# Variants of a minibinder against a DUF3224 domain-containing protein

The target is a DUF3224 domain-containing protein from Pseudomonadota.

Target sequence: MTTDATCTFQLTGWDETTYRDIGQGAKLTHAKVTQTYAGKIEGSGCTDYLLSYTVQGTASFVGLEQITGRVEGRQGSFVIQHSGAFTEGGATSRWEVVAGSGTGELSQLTGSGRYQASHGQPAEVVFDCHFGSEPSSKDRLAGTPGH

Starting binder sequence: RKVKFKKGSPLEKNFEEGLKELKEFFRKKGKEVMKKLGFKSEEDMEEYLEEYPAALQMLRSYYLQYLQ

This is the structural model for those sequences.
């Protein structure tokens, strides 16, 4: 494994409903999707997507996913913003960590990624992240005497 | 409403192929996984995915990585 796929996930739920019927198969939908992650990300996610289907059967979507678990061993939660499309060439999604959404050891998390599934091929998931700078002088500020 | 692909189009072919692959996957692994995803039967799944084909693409892509 040289490097472009950095985690895997398993879908555990997909609940999609139409909230606006445009006609002839075109529509706006909301999907609540849950999944579990393994690899660089370990944990679970819950995503809300909004999708726009065309009369041709393609779709564009945006979403927000809260992931709770670990990223490279650091525990916390964070939010990923998704944008993507389903076309005849397959599905793509671009992932961005929502800056400021991290908690716990992920409080400074930033990052981006992508999901790509070409027709007839397994999905590829890449996630690249940064954890910010470490505090530079906390032990000096604590002034611990010789305890 | 069901999404209506043009007859003979790449989207129709991809949908039919993907649906066939998912049915074969669930038959091999047992229908317990399909039911955990909320589908009562293969017929229920097919009707659902005809209405929401984006879900088919995600499910297909997920399960292909486990068939290798």
């Amino acid at each position: 494994m040289t490097t472009d796929a950095t985690c895997t996930f398993q879908l555990t739920g997909w609940d999609e409903t139409t909230y606006r019927d445009i006609g002839q198969g075109a529509k706006l939908t909301h999907a609540k999707v849950t999944q579990t992650y393994a690899g660089k990300i370990e944990g679970s996610g819950c995503t809300d997507y909004l999708l726009s289907y065309t009369v041709q059967g393609t779709a564009s979507f945006v979403g927000l996913e809260q992931i709770t678990g670990r990223v490279e061993g650091r525990q916390g939660s964070f939010v990923i913003q998704h944008s993507g499309a389903f076309t005849e060439g397959g599905a793509t999604s671009r992932w961005e960590v929502v800056a400021g959404s991290g908690t716990g050891e992920l409080s400074q998390l930033t990052g981006s990624g992508r999901y790509q599934a070409s027709h007839g091929q397994p999905a590829e998931v890449v996630f690249d992240c940064h954890f910010g700078s470490e505090p530079s002088s906390k032990d000096r500020l604590a002034g611990t005497p010789g305890h | 409403r069901k999404v209506k692909f043009k007859k003979g189009s790449p989207l129709e072919k991809n949908f039919e192929e993907g649906l066939k692959e998912l049915k074969e996957f669930f038959r091999k692994k047992g229908k317990e996984v399909m039911k955990k995803l909320g589908f009562k039967s293969e017929e229920d799944m097919e009707e659902y995915l005809e209405e929401y084909p984006a879900a088919l693409q995600m499910l297909r892509s997920y399960y292909l990585q486990y068939l290798q």

All structures and binding outcomes are predicted from models of the target–binder complex, and none is measured.

## Round 1. Met58 to Phe

Binder Met58, in helix 4, rests against target Phe9, Trp14 and Tyr115. With Phe in its place, the variant ranks about level with the starting design, which remains the running best. Phe58 keeps Trp14 and Tyr115 but loses Phe9, and binder Phe5 leaves target Gly57. This aromatic patch appears to accept either hydrophobic side chain.

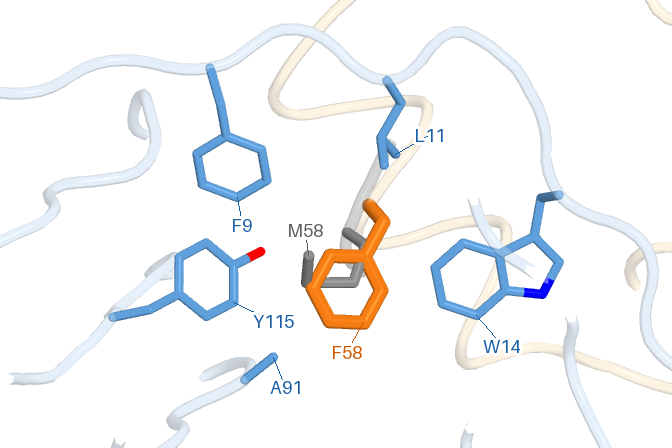
Met58 to Phe, with the old side chain in gray, the new one in orange, and target Phe9, Leu11, Trp14, Ala91 and Tyr115 in blue. Dashes in these pictures mark polar contacts in a single prediction; the description keeps to bonds found in a majority of the models.

## Round 2. Leu37 to Phe

Phe replaces binder Leu37, a helix 2 residue that touches target Thr12. Predicted binding is essentially unchanged, and Leu37 stays. The ring reaches target Leu11 and Gly13 as well as Thr12, but wider coverage of this strand brings no evident benefit.

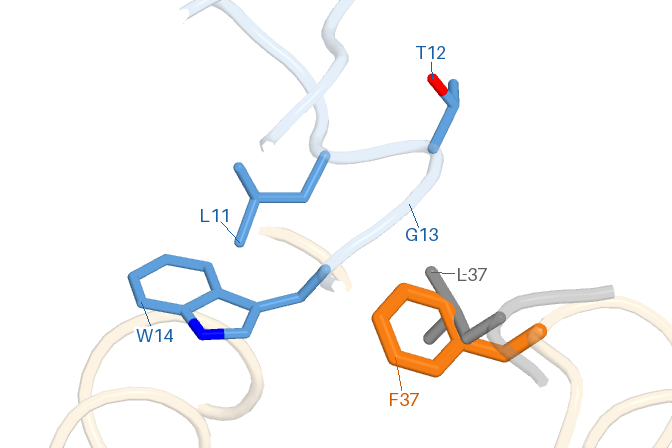
Leu37 to Phe beside target Leu11, Thr12, Gly13 and Trp14.

## Round 3. Tyr48 to Phe

Binder Tyr48, in helix 3, lies against target Trp14 and hydrogen bonds to the backbone of Glu16. Its replacement by Phe removes only the hydroxyl. The variant ranks higher and becomes the running best. Phe48 contacts target Trp14 and Glu16, while binder Ser61 gains a contact with target Ala123. The ring is probably the useful part here, and the hydrogen bond may not have repaid the cost of taking the hydroxyl out of water.

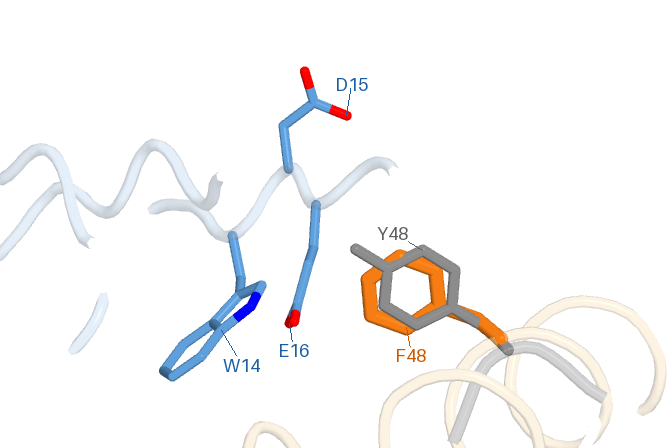
Tyr48 to Phe with target Trp14, Asp15 and Glu16.

## Round 4. Ala54 to Val

Binder Ala54, early in helix 4, touches target Tyr53 and Phe86, and its backbone hydrogen bonds to Tyr53. Replacing it with Val is expected to enhance affinity, and Val54 is carried forward. It still touches both rings and now reaches target Trp14 and Leu51, although the hydrogen bond and the contact of binder Ser61 with target Ala123 disappear. The branched side chain likely fills hydrophobic space that Ala leaves empty.

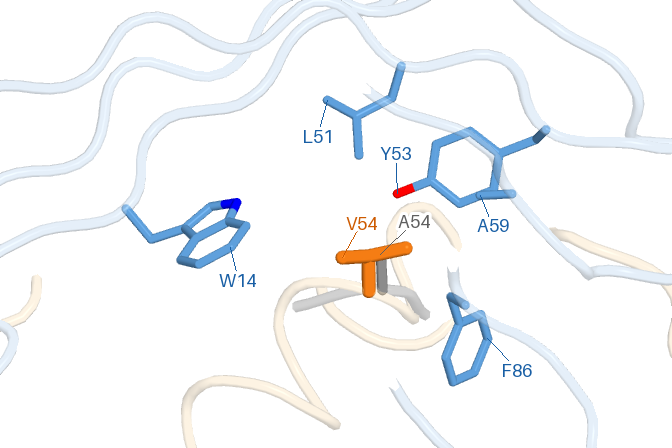
Ala54 to Val among target Trp14, Leu51, Tyr53, Ala59 and Phe86.

## Round 5. Tyr66 to Leu

Leu replaces binder Tyr66, which sits near the end of helix 4 without a persistent target contact. The ranking hardly moves, so Tyr66 is retained. Leu66 also stays clear of the target. Elsewhere, binder Arg1 forms a salt bridge with target Asp21 and binder Ser61 regains target Ala123, with no net advantage.

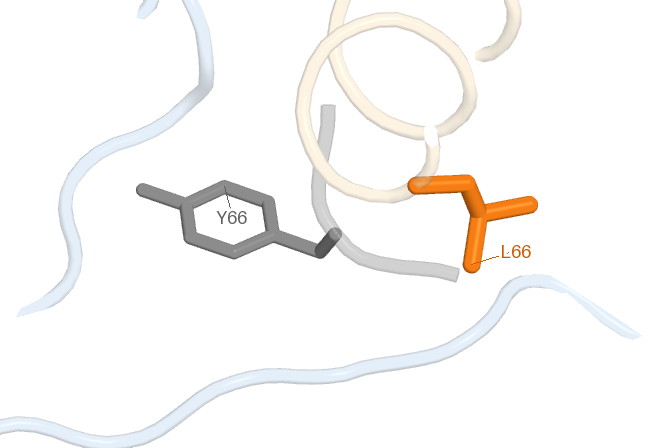
Tyr66 to Leu, with the earlier binder superimposed on the new pose and no target residue near enough to draw.

## Round 6. Leu67 to Tyr

Binder Leu67, the next residue in helix 4, likewise has no stable partner on the target. Predicted binding is stronger with Tyr here, and this variant becomes the running best. Tyr67 makes no lasting target contact itself, but binder Pro53, Gln57 and Ser61 now touch target Phe86, Gly90 and Ala117, respectively. An indirect effect on how the helix is seated is possible, though the local contacts do not explain the gain.

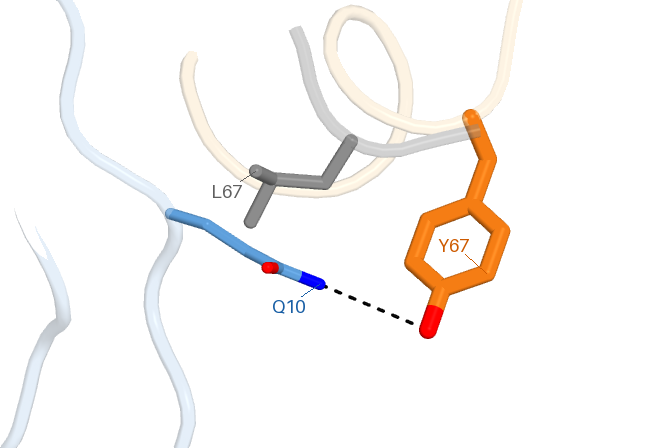
Leu67 to Tyr near target Gln10, with the earlier binder superimposed on the new pose.

## Round 7. Phe5 to Leu, Leu11 to Met and Phe48 to Ser

Three binder residues change together. Phe5, in a loop against target Gly57, becomes Leu. Leu11, in helix 1 against target Phe86 and Glu88, becomes Met. Phe48, against target Trp14 and Glu16, becomes Ser. The combination ranks far lower, and none of it is kept.

Leu5 only grazes target Gln56 and Gly57, whereas Met11 spreads over target Gly57, Thr58, Phe86, Thr87 and Glu88. Ser48 has no sustained hold on the target. Loss of the ring beside Trp14 is a plausible cause, as is looser packing at binder position 5, but the individual effects cannot be separated.

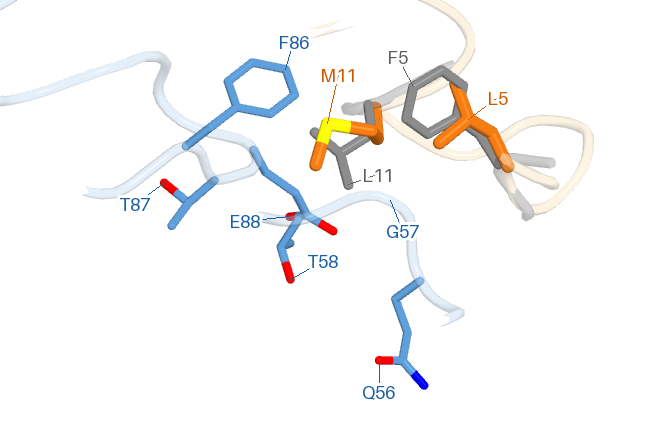
Leu11 to Met and Phe5 to Leu with target Gln56, Gly57, Thr58, Phe86, Thr87 and Glu88.

## Round 8. Tyr62 to Ser

Binder Tyr62, in helix 4, contacts target Phe9, Leu11, Tyr115, Ala117, Ala123 and Val125. It also hydrogen bonds to the backbones of target Gln116 and Glu124 and shares a main-chain hydrogen bond with target Leu11. Replacement by Ser leaves predicted binding about the same, and the running best is unchanged.

Ser62 touches only target Leu11 and hydrogen bonds to its backbone. Binder Tyr63 now meets target Gln10 and bonds to the same Leu11 backbone, while binder Leu64 reaches target Gln121. These neighbors may compensate, or the Tyr62 ring may contribute less than its extensive contacts suggest.

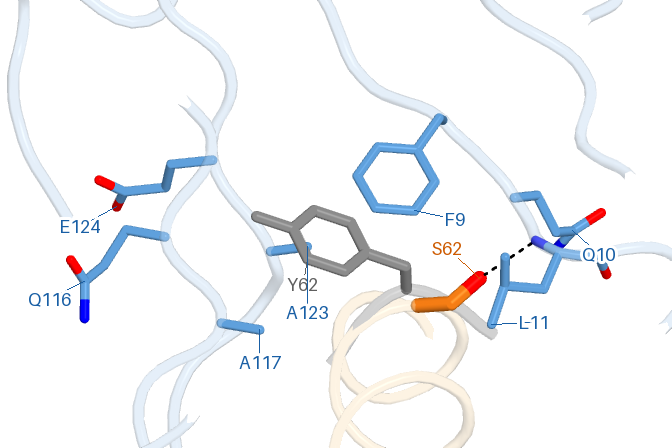
Tyr62 to Ser with target Phe9, Gln10, Leu11, Gln116, Ala117, Ala123 and Glu124.

## Round 9. Arg60 to Gln, Tyr62 to Ser and Tyr63 to Val

Tyr62 to Ser returns with two other replacements in binder helix 4. Arg60, which lies against target His119 and hydrogen bonds to it, becomes Gln. Tyr63, which only brushes target Gln10 and Leu11, becomes Val. Together they are expected to enhance affinity, and all three enter the running best.

Gln60 preserves the His119 interactions and adds a hydrogen bond to the backbone of target Gly120. Ser62 again engages target Leu11, and Val63 has no consistent partner. Binder Gln57 and Ser61 gain hydrogen bonds to the target Ser118 backbone, while binder Asn14 loses its bond to His119. A better polar fit to this target loop may underlie the gain. Ser62 alone was neutral, which suggests a role for Gln60, Val63 or the combination.

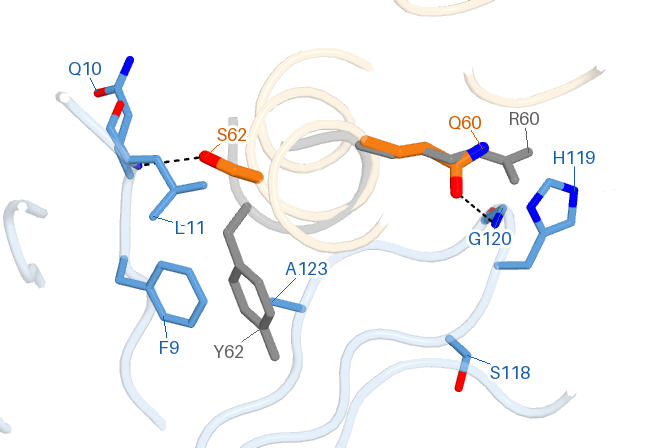
Tyr62 to Ser and Arg60 to Gln with target Phe9, Gln10, Leu11, Ser118, His119, Gly120 and Ala123.

## Round 10. Gln57 to Trp

Trp replaces binder Gln57, a helix 4 residue that contacts target Phe86, Gly90 and Ala117 and hydrogen bonds to the backbones of Ala117 and Ser118. Predicted binding is much weaker, so Gln57 stays. Trp57 touches target Phe86, Gly90 and His119 but makes neither hydrogen bond, and binder Pro53 loses target Phe86. The site seems to need a slender amide that can satisfy backbone groups, which a bulky indole does poorly.

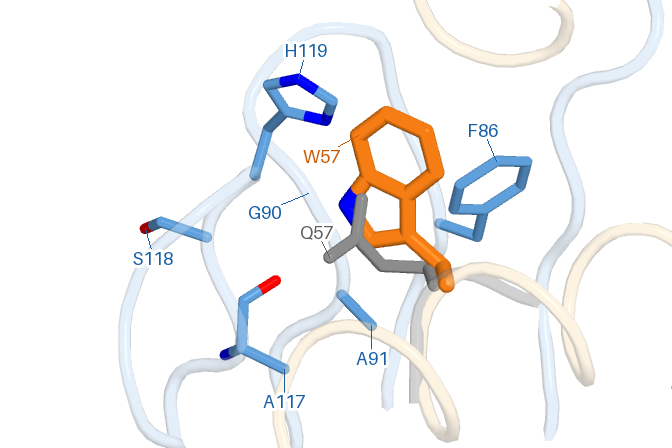
Gln57 to Trp among target Phe86, Gly90, Ala91, Ala117, Ser118 and His119.

## Round 11. Arg1 to Glu

Binder Arg1, in the N-terminal loop, hydrogen bonds through its backbone to target Lys27. Reversing its charge with Glu gives a similar rank, and Arg1 is kept. Glu1 retains the bond while placing a negative charge near target Asp21. Any repulsion appears to matter little, perhaps because a terminal side chain can move freely.

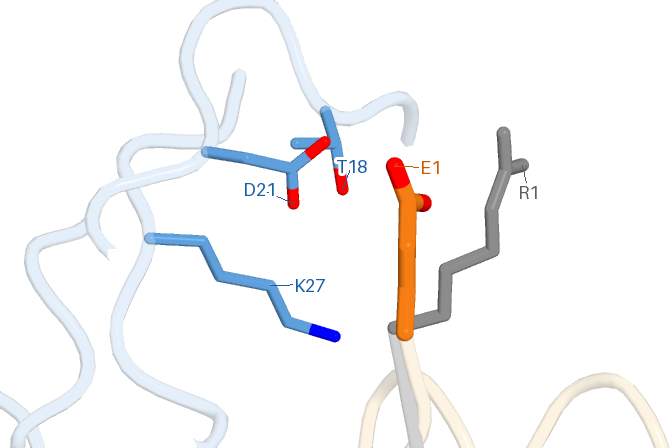
Arg1 to Glu near target Thr18, Asp21 and Lys27.

## Round 12. Tyr66 to Phe

In the running best, binder Tyr66 now rests on target Gln10. Replacement by Phe is expected to leave affinity much as it is and is not adopted. Phe66 makes the same contact, suggesting that the hydroxyl is dispensable.

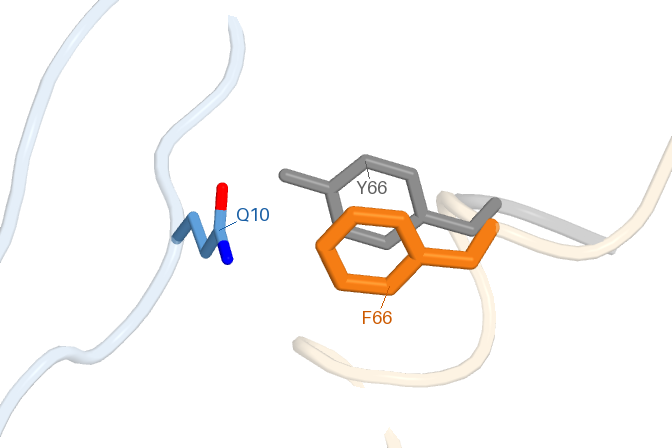
Tyr66 to Phe beside target Gln10.

## Round 13. Lys4 to Glu

Glu replaces binder Lys4, a loop residue in glancing contact with target Gln24, Val55 and Gln56. The variant ranks alongside the running best, which keeps Lys4. Glu4 only skims target Val55, and binder Gln65 gains a hydrogen bond to the backbone of target Ala123. Charge seems unimportant at this peripheral position.

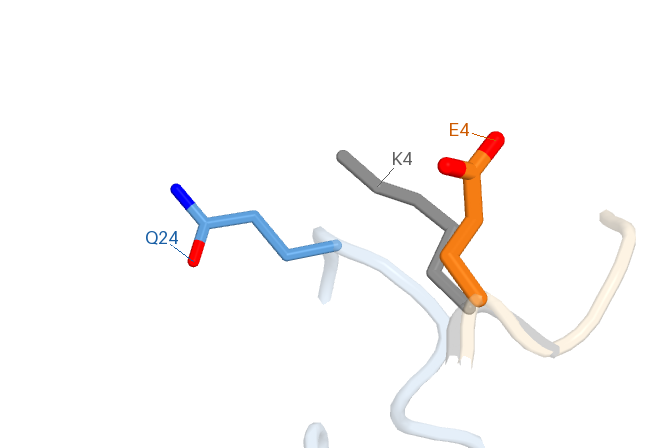
Lys4 to Glu near target Gln24.

## Round 14. Arg1 to Gln

Binder Arg1, with its backbone bond to target Lys27, is now replaced by neutral Gln. There is no appreciable change in predicted binding, and Arg1 again stays. The bond persists with Arg, Glu and Gln alike, as expected of an interaction made by the main chain.

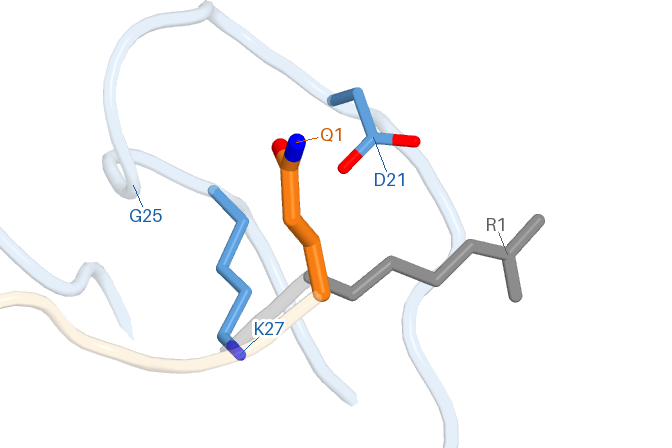
Arg1 to Gln near target Asp21, Gly25 and Lys27.

## Round 15. Met58 to Phe

Binder Met58 still touches target Phe9, Trp14 and Tyr115, and Phe is tested again in the current background. The rank is comparable, so Met58 remains. Phe58 keeps Trp14 and Tyr115 and exchanges Phe9 for target Phe61 and Ala91. Meanwhile, binder Pro53 loses target Phe86, and binder Gln57 and Ser61 lose their bonds to target Ser118. The new packing and these losses may offset each other.

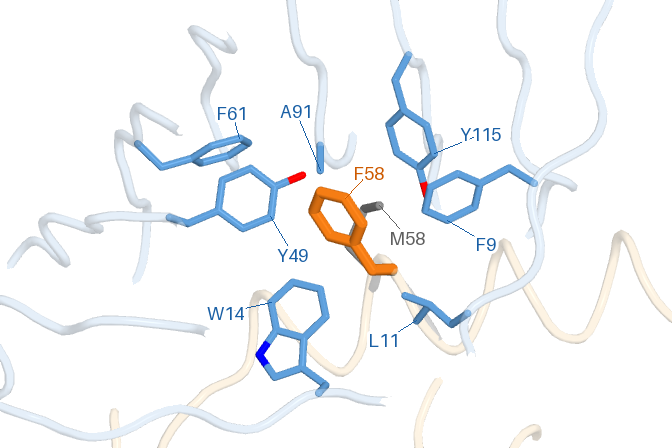
Met58 to Phe among target Phe9, Leu11, Trp14, Tyr49, Phe61, Ala91 and Tyr115.

## Round 16. Glu17 to Gln

Binder Glu17, in helix 1, hydrogen bonds to target His119. With Gln in its place, predicted binding holds steady, and the running best stands. Gln17 keeps the bond and also lies against the histidine, so the interaction apparently does not require a negative charge.

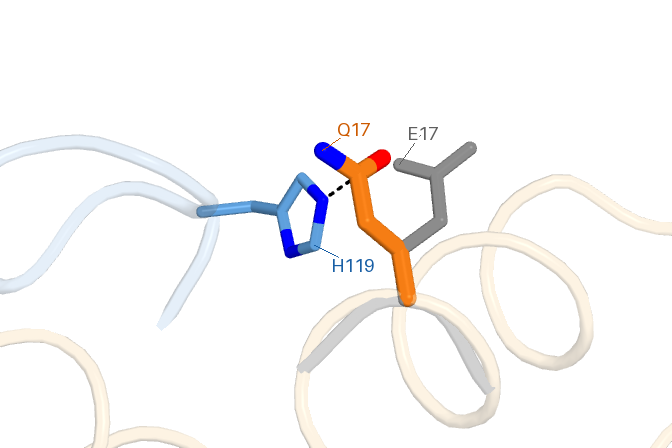
Glu17 to Gln beside target His119.

## Overall best design and what the predictions favor

The overall best is the round 9 design, which carries Tyr48 to Phe, Ala54 to Val, Arg60 to Gln, Tyr62 to Ser, Tyr63 to Val and Leu67 to Tyr. It ranks far higher than the starting design, and its interface is predicted with confidence.

Final binder sequence: RKVKFKKGSPLEKNFEEGLKELKEFFRKKGKEVMKKLGFKSEEDMEEFLEEYPVALQMLQSSVLQYYQ

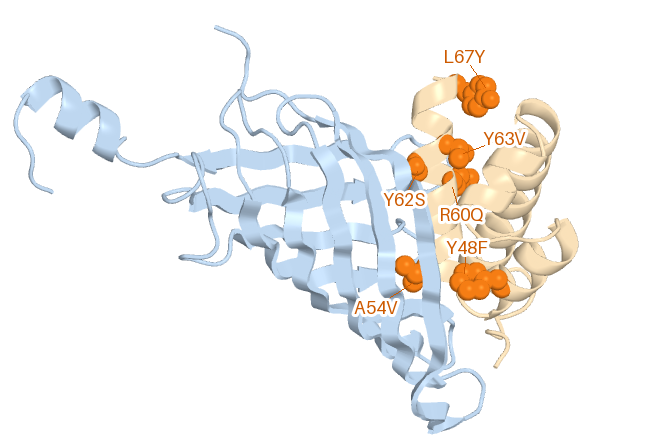
The whole final complex, with the target in pale blue, the binder in pale orange and side chains that differ from the start as orange spheres.

The predictions favor a binder that covers the hydrophobic surface around target Trp14. Phe suits binder position 48 better than Tyr, and Val suits position 54 better than Ala, reaching across target Trp14, Leu51, Tyr53 and Phe86. Binder position 58 accepts either Met or Phe.

Along target Ala117 to Gly120, the models favor polar side chains that can hydrogen bond to the backbone. Gln at binder position 57 has the clearest support. Gln60 is favored as part of a set with Ser62 and Val63, and Tyr67 helps for reasons that remain unclear. Binder positions 1, 4, 17, 37 and 66 tolerate the replacements tried, and extra contact alone does not ensure a higher rank. The changes to avoid, according to the predictions, are Trp at position 57 and the combination of Leu5, Met11 and Ser48, which removes aromatic packing at two separate sites.